Scientist: The target is the bacterial addiction module toxin RelE: MYQIRYRSSAAKMLQRMPNNIAKTVVRKINQLAENPYAPNNNVTRLTGERGYRLRVGDWRVLYEIHDDTVIIEIVKIGPRGGVYR

The starting antibody Fv, numbered sequentially along each chain, is: VH: DVQLQESGPSLVKPSQTLSLTCSVTGDSITNRAWSWIRKFPGNRLEYMGFVLTSGNTSYNPSLKSRISITRDTSKNQYYLDLNSVTTEDTATYYCANRILKYWGQGTLVTVSA VL: DIVLTQSPATLSVTPGNSVSLSCRASQSVNDQLHWYQQKSHESPRLLIKYASELMSGIPSRFSGSGSGTDFTLSINSVETEDFGMYFCQQRPTLNFTFGGGTKLEIK

Computed backbone of the complex, before any changes:
């Protein structure tokens, strides 16, 4: 099972989000830990980067899979269209 | 760059424990997860398991009652113990990092009476 | 476990000709498939990651394609140094599995 690690920017965004949305985002992130490569219509591998994007409603989670250490690093969380800034 | 070297006996008797050492240079073993792989006669590869940076392990289910992967961070080495071997455990054994980018040269272990 | 079936088991080719090696997965692995080359008395060497991404230092005559369950490794204009074993390996499970291999040999 992969370990989830949040960068500080992602953790700060979770604190600023409405509580109900933040709970849903965390639950969806934790579901990746068992097998981040399982088929998932809400996951897109990012072109030209080593990262992934998880869709949760109007929110996006950018993350990286570090297979060598078995860690999923949550890089950024943001609303649709704003997560890439 | 990271280099790995297997060492240990080339001949083991049935029912004994096969014990191998992987010596790692070019990085601390605490910085990566490390694995063991074996290649049987006939060229079939089997991923045996790995040890995490935390020291926790994950094993191939077919081996989990017999396999132990440990490390000694002071020697920058990690180890394979495979208990109760049979002739079916005859293979070339490789150490590698978790993502199988860096491999040792491999060591043939024959299990024979 | 995810089973990978490689075909053909042996492929004989005259240097200069092009070949394609097949790997089929028992269930979808999306693009999470790697290709390895192993020459005699050597360790496996990672050629292609994520089905199509060529590793640094690997000649451009190698390419990979496919997604889901059906994958191909292509070698354009095979050279004598290319003979050996080729394995595919799936990534989606913690317990990695390999195909049975394709032996590329001189015709």

Colleague: Every structure and binding outcome here is predicted, not measured.

Scientist: The first trial is heavy p.Ile99Thr/light p.Pro92Tyr, in CDR-H3 and CDR-L3. The starting design has no reliable placement, so the old contacts are unknown. What happens?

Colleague: The calculation favors the pair, which becomes the parent. Heavy Thr99 rests against target Asp67 and Asp68, while light Tyr92 meets target Tyr37 and Ala38 and makes a backbone hydrogen bond to Asn35. A small polar residue plausibly suits the acidic loop, and a ring the tyrosine, but neither mutation is isolated.

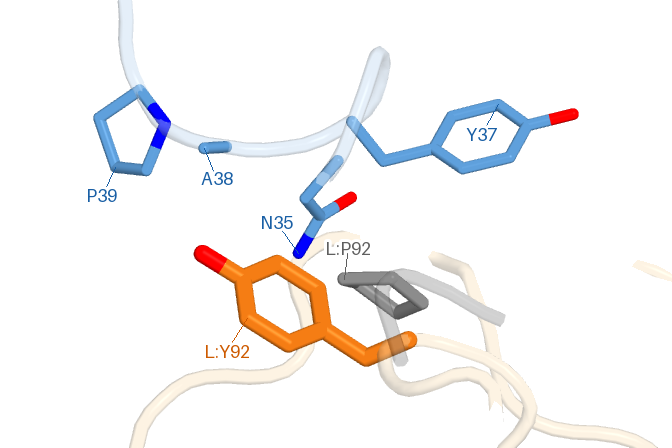
Light p.Pro92Tyr, with the old side chain gray, the new one orange, and target Asn35, Tyr37, Ala38 and Pro39 blue. In every panel, a dashed line is a polar contact in that particular model; the text follows the consensus of the predictions, so the two can differ.

Scientist: Heavy Arg98, in CDR-H3, lies against target Val70. What about p.Arg98Tyr?

Colleague: It is strongly disfavored, and the model can no longer place the antibody reliably. A rigid, neutral ring may substitute poorly for a flexible cation near the target's acidic loop.

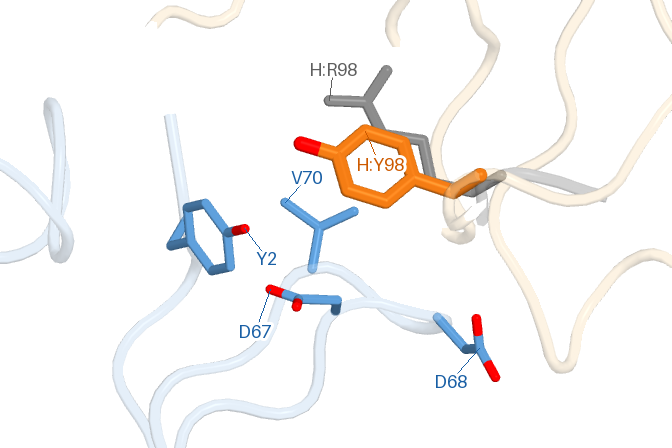
Heavy p.Arg98Tyr with target Tyr2, Asp67, Asp68 and Val70.

Scientist: And heavy p.Thr53Val/p.Arg98Lys? That changes the same arginine and a CDR-H2 threonine touching target Thr69.

Colleague: By the model, binding is far less likely, and no dependable pose emerges. Lysine keeps the charge, so arginine's shape or threonine's hydroxyl may matter.

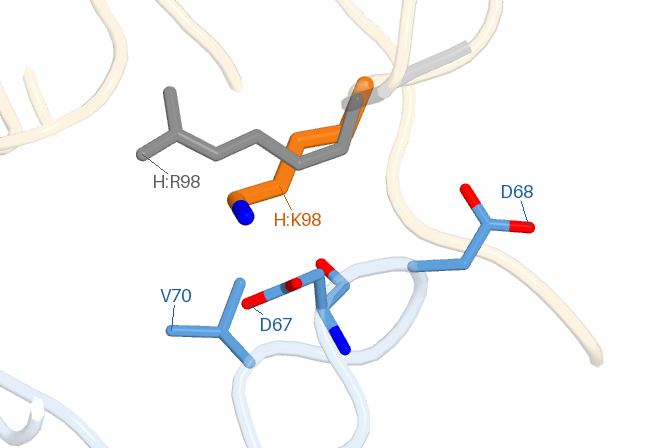
Heavy p.Arg98Lys, laid onto the parent's pose, with target Asp67, Asp68 and Val70.

Scientist: Light Asn30 in CDR-L1 hydrogen-bonds to the backbone of target Tyr37, and light Tyr50 in CDR-L2 to target Asp67. How does light p.Asn30Tyr/p.Tyr50Ser fare?

Colleague: It is about as likely to bind, by the model, so the parent stays. Light Tyr30 meets target Pro39, light Ser50 has no lasting partner, and light Arg91 loses its packing and salt bridge with target Asp67. Either those interactions are dispensable or the new contact compensates.

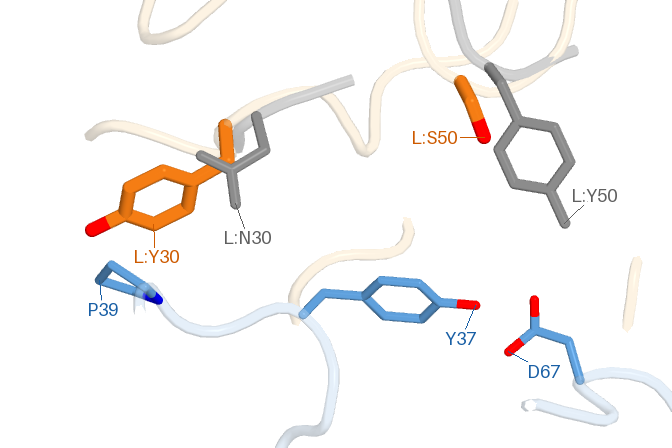
Light p.Asn30Tyr/p.Tyr50Ser with target Tyr37, Pro39 and Asp67.

Scientist: Heavy p.Arg32Met/light p.Arg91Tyr replaces CDR-H1 and CDR-L3 arginines that form salt bridges with target Asp68 and Asp67, respectively. The result?

Colleague: The calculation strongly disfavors it and finds no convincing arrangement. Removing positive charge opposite the aspartates is the likely cause, though either mutation could dominate.

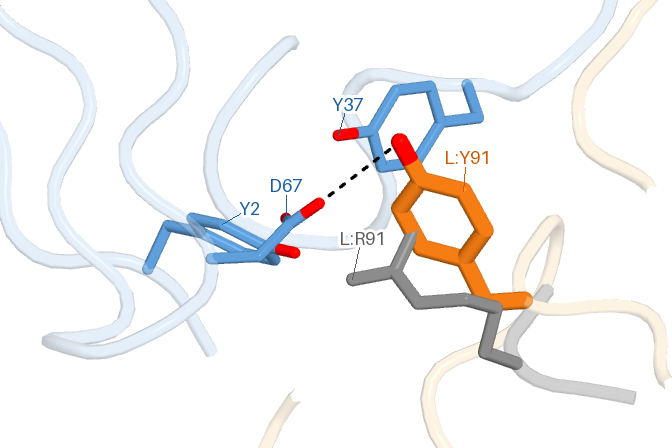
Light p.Arg91Tyr with target Tyr2, Tyr37 and Asp67.

Scientist: What of light p.Gln32Leu/p.Phe96Leu? The CDR-L1 glutamine touches target Tyr37, while the CDR-L3 phenylalanine has no consistent target contact.

Colleague: This design is much more likely to bind, by the model, and becomes the parent. Light Leu32 still meets target Tyr37, and light Leu96 remains unengaged. Heavy Phe50 gains contact with target Val70, although light Glu53 loses its salt bridge to target Arg45 and light Tyr92 leaves target Asn35 and Ala38. Nonpolar leucine may suit the tyrosine ring better, but light Leu96 could contribute indirectly.

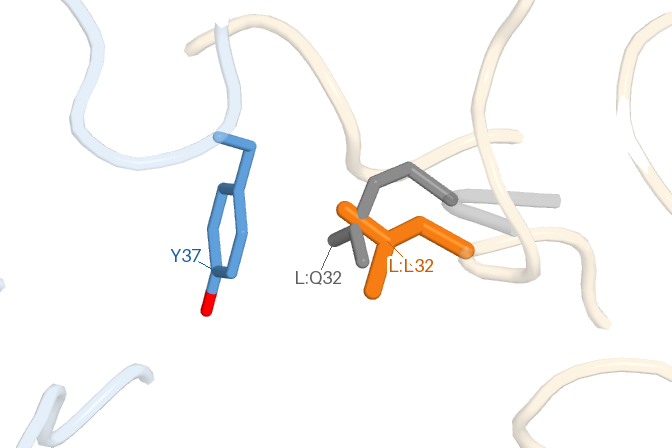
Light p.Gln32Leu with target Tyr37.

Scientist: Light Tyr92 now contacts just target Tyr37. What does p.Tyr92Trp do?

Colleague: It is heavily disfavored by the calculation. Light Trp92 reaches target Tyr37, Ala38 and Pro39, with a backbone hydrogen bond to Asn35. However, heavy Phe50 leaves target Val70, and light Leu94 leaves target Met1 and Tyr2. The larger ring seems to gain local contacts at the expense of the overall fit.

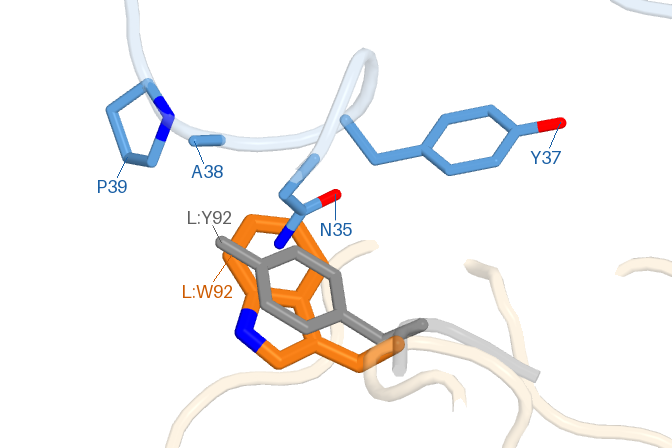
Light p.Tyr92Trp with target Asn35, Tyr37, Ala38 and Pro39.

Scientist: Light p.Leu32Phe/p.Leu94Arg changes the leucine on target Tyr37 and the CDR-L3 leucine on target Met1 and Tyr2. How does it compare?

Colleague: Predicted binding becomes far less likely, with no trustworthy pose. Extra bulk or charge may disrupt these largely nonpolar contacts.

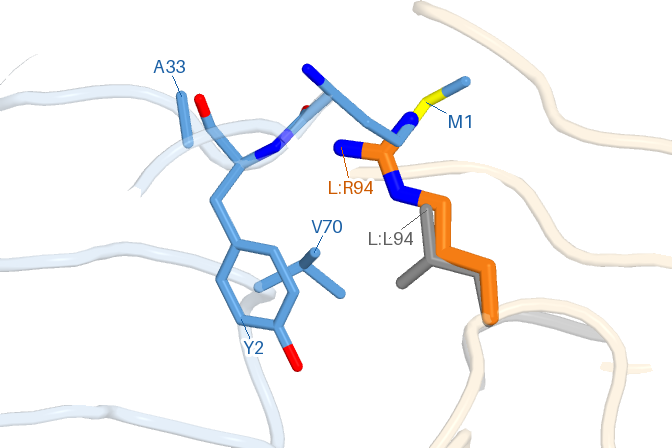
Light p.Leu94Arg, laid onto the parent's pose, with target Met1, Tyr2, Ala33 and Val70.

Scientist: Heavy Leu52, in CDR-H2, sits against target Val70. What comes of p.Leu52Asp?

Colleague: It is favored by the calculation and carried forward as the parent. Heavy Asp52, Thr53 and Ser54 now hydrogen-bond to target Gln3, and heavy Thr53 also to target Arg5. This polar network along a target strand may outweigh losing light Asn30's hydrogen bond and light Arg91's salt bridge.

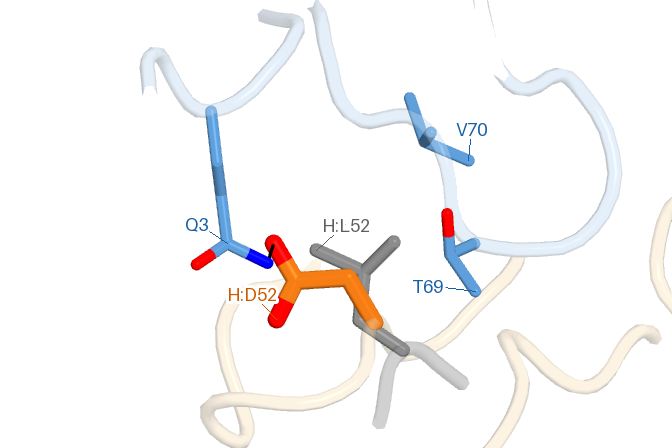
Heavy p.Leu52Asp with target Gln3, Thr69 and Val70.

Scientist: Heavy Asn97 in CDR-H3 hydrogen-bonds to target Asp68, and light Tyr92 leans on target Tyr37. What about heavy p.Asn97His/light p.Tyr92Arg?

Colleague: The model finds it less likely to bind. Heavy His97 has no stable contact, while light Arg92 touches target Tyr37 and Pro39 and makes a backbone hydrogen bond to Asn35. Other contacts with target Arg5, Asp68 and Met1 disappear. Losing asparagine's hydrogen bond or tyrosine's fit could explain it.

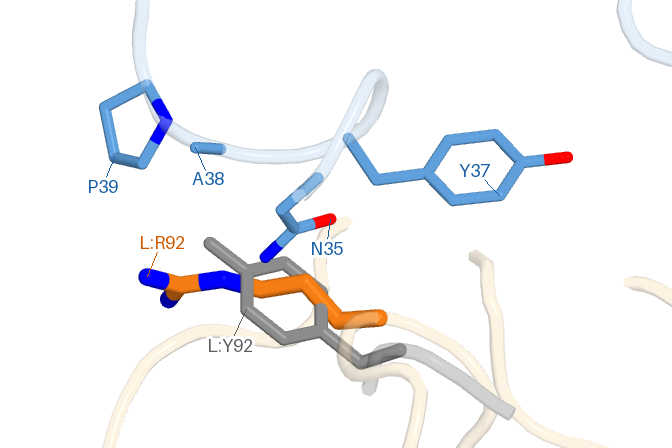
Light p.Tyr92Arg with target Asn35, Tyr37, Ala38 and Pro39.

Scientist: Heavy p.Thr53Val/light p.Arg91Glu alters the threonine bonded to target Gln3 and Arg5, and the arginine against target Asp67. Where does that land?

Colleague: The calculation disfavors it. Heavy Val53 keeps contact with target Thr69 but lacks the hydroxyl for those bonds, and light Glu91 puts negative charge beside target Asp67. Repulsion is a plausible contributor, even though heavy Thr99 gains a hydrogen bond to target Asp68.

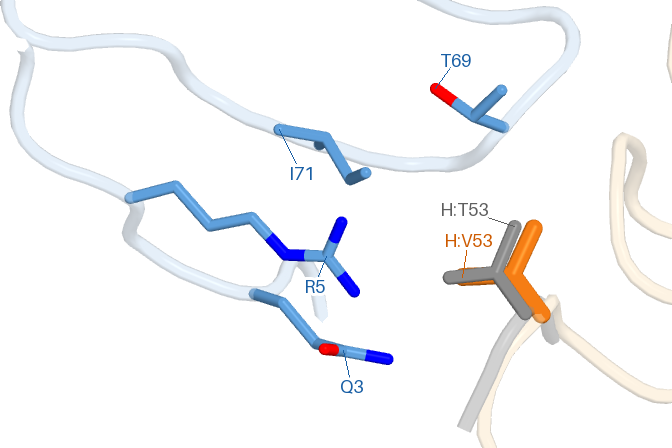
Heavy p.Thr53Val with target Gln3, Arg5, Thr69 and Ile71.

Scientist: And heavy p.Asn56Ile, at a CDR-H2 position without regular target contact?

Colleague: The prediction is essentially unchanged, so the parent remains. Heavy Ile56 finds no partner either. Heavy Thr53 loses its hydrogen bonds to target Gln3 and Arg5, which suggests they are not essential.

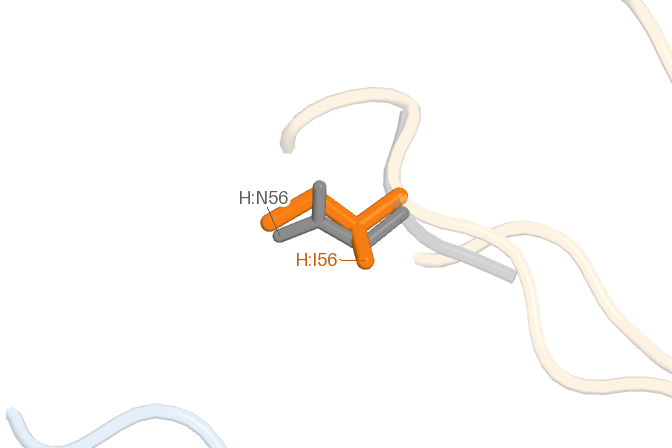
Heavy p.Asn56Ile, with no target residue near enough to draw.

Scientist: Heavy p.Thr53Phe/light p.Asp31Phe replaces that hydrogen-bonding threonine and a CDR-L1 aspartate salt-bridged to target Arg45. What follows?

Colleague: Binding is much less likely, by the model. Heavy Phe53 lies against target Gln3 and Ile71, and light Phe31 against target Arg45. Light Arg91 regains its salt bridge, but light Leu94 leaves target Met1. Bulky rings probably suit these polar sites poorly, though the individual costs are unknown.

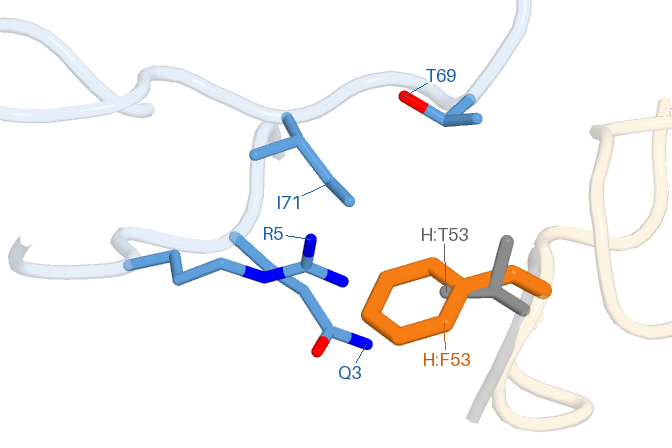
Heavy p.Thr53Phe with target Gln3, Arg5, Thr69 and Ile71.

Scientist: Heavy Phe50 in CDR-H2 touches target Val70, and heavy Arg98 touches target Asp68 and Val70. How about heavy p.Phe50Met/p.Arg98Lys?

Colleague: That pair is strongly disfavored by the calculation. Heavy Met50 only grazes target Val70, and heavy Lys98 scarcely reaches target Asp67, Asp68 and Val70. Heavy Ala33 leaves target Thr69, and heavy Thr53 loses its hydrogen bonds. The flat ring and guanidinium group may provide packing that slimmer side chains cannot.

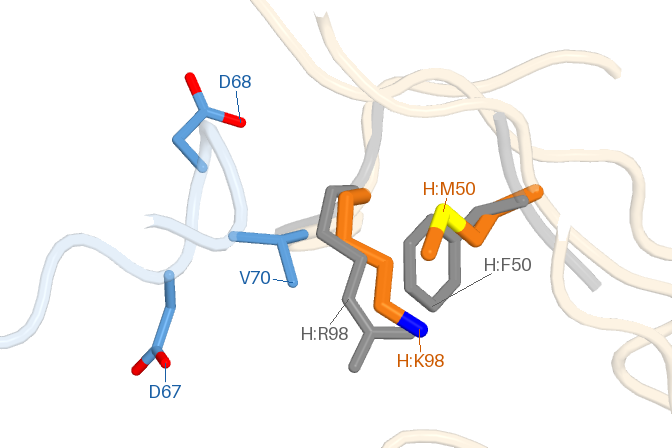
Heavy p.Phe50Met/p.Arg98Lys with target Asp67, Asp68 and Val70.

Scientist: Light p.Tyr92Val/p.Leu94Phe changes the tyrosine on target Tyr37 and the leucine on target Met1 and Tyr2. What is predicted?

Colleague: It is less likely to bind. Light Val92 just brushes target Asn35 and Tyr37, while light Phe94 keeps leucine's partners and adds target Glu34. Heavy Asp52 and Thr53 lose their bonds to target Gln3, and heavy Ala33 leaves target Thr69. Valine may be too short, or phenylalanine may shift the antibody.

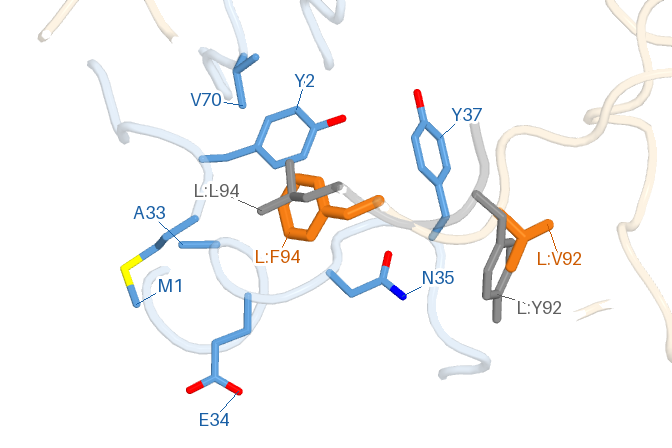
Light p.Tyr92Val/p.Leu94Phe with target residues including Met1, Tyr2, Glu34, Asn35 and Tyr37.

Scientist: Heavy Arg32 forms a salt bridge with target Asp68, and light Leu32 meets target Tyr37. What does heavy p.Arg32Ser/light p.Leu32Gln give?

Colleague: A design the calculation disfavors. Heavy Ser32 hardly reaches target Asp68 and Thr69, and heavy Asn97 loses its hydrogen bond. Light Gln32 still touches target Tyr37, while light Asn30's hydrogen bond and light Arg91's salt bridge return. These apparently cannot offset losing arginine's charge, leucine's nonpolar surface, or both.

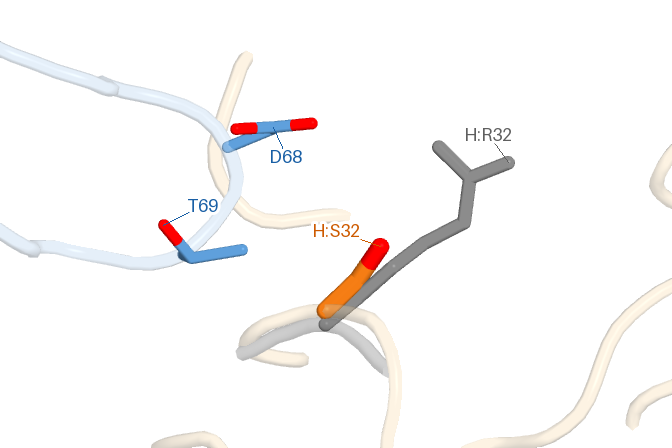
Heavy p.Arg32Ser with target Asp68 and Thr69.

Scientist: And heavy p.Phe50Arg/p.Asp52Lys, replacing the ring on target Val70 and the aspartate bonded to target Gln3?

Colleague: By the model, it is far less likely to bind, and its placement is uncertain. Positive charges may be unwelcome against nonpolar target Val70 and near target Arg5.

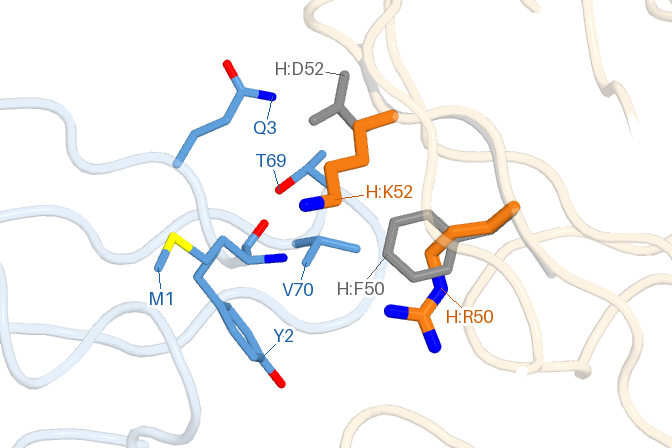
Heavy p.Phe50Arg/p.Asp52Lys, laid onto the parent's pose, with target Met1, Tyr2, Gln3, Thr69 and Val70.

Scientist: Heavy p.Asp52Tyr/light p.Tyr92Thr changes partners of target Gln3 and Tyr37, respectively. How does that trial go?

Colleague: It is disfavored by the calculation. Heavy Tyr52 contacts target Met1 and Val70 and hydrogen-bonds to the Met1 backbone, while light Thr92 only skims target Asn35 and Tyr37. Heavy Thr53's hydrogen bonds vanish, as does light Leu94's contact with target Met1. Both the disrupted polar network and the missing light-chain ring could contribute.

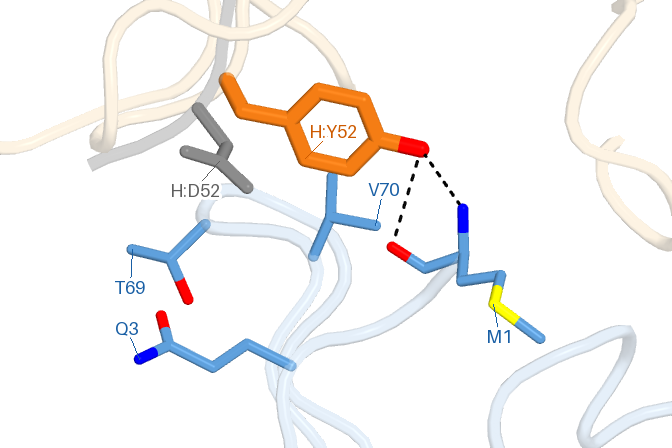
Heavy p.Asp52Tyr with target Met1, Gln3, Thr69 and Val70.

Scientist: Which design comes out best overall?

Colleague: The one carrying heavy p.Leu52Asp/p.Ile99Thr and light p.Gln32Leu/p.Pro92Tyr/p.Phe96Leu. The calculation strongly favors it over the start, with moderate confidence in its interface.

Its sequence is: VH: DVQLQESGPSLVKPSQTLSLTCSVTGDSITNRAWSWIRKFPGNRLEYMGFVDTSGNTSYNPSLKSRISITRDTSKNQYYLDLNSVTTEDTATYYCANRTLKYWGQGTLVTVSA VL: DIVLTQSPATLSVTPGNSVSLSCRASQSVNDLLHWYQQKSHESPRLLIKYASELMSGIPSRFSGSGSGTDFTLSINSVETEDFGMYFCQQRYTLNLTFGGGTKLEIK

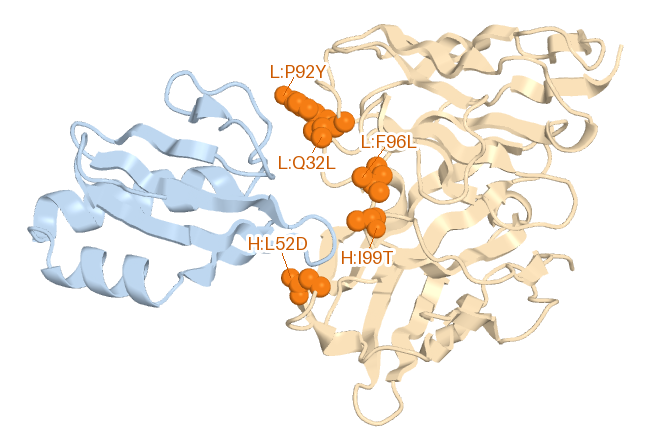
The whole final complex, with the target pale blue, the binder pale orange, and side chains that differ from the start as orange spheres.

Scientist: So what does this target want from a binder?

Colleague: The predictions favor positive and polar side chains around target Asp67 and Asp68: heavy Arg32, Asn97, Arg98 and Thr99, with light Tyr50 and Arg91, plus a backbone hydrogen bond from heavy Ala33. They favor small polar residues, heavy Asp52, Thr53 and Ser54, facing target Gln3 and Arg5, and acidic light Asp31 opposite target Arg45.

The preferred packing is closely sized: heavy Phe50 on target Val70, light Leu32 and Tyr92 on target Tyr37, and light Leu94 on target Met1 and Tyr2.

Single mutations argue against tyrosine at heavy 98 and tryptophan at light 92. Paired mutations suggest, less certainly, avoiding lysine at heavy 98, short side chains at light 92, negative charge beside the acidic loop, and charges at nonpolar contacts. Extra contacts at one position are not favored when the rest of the interface loosens to accommodate them.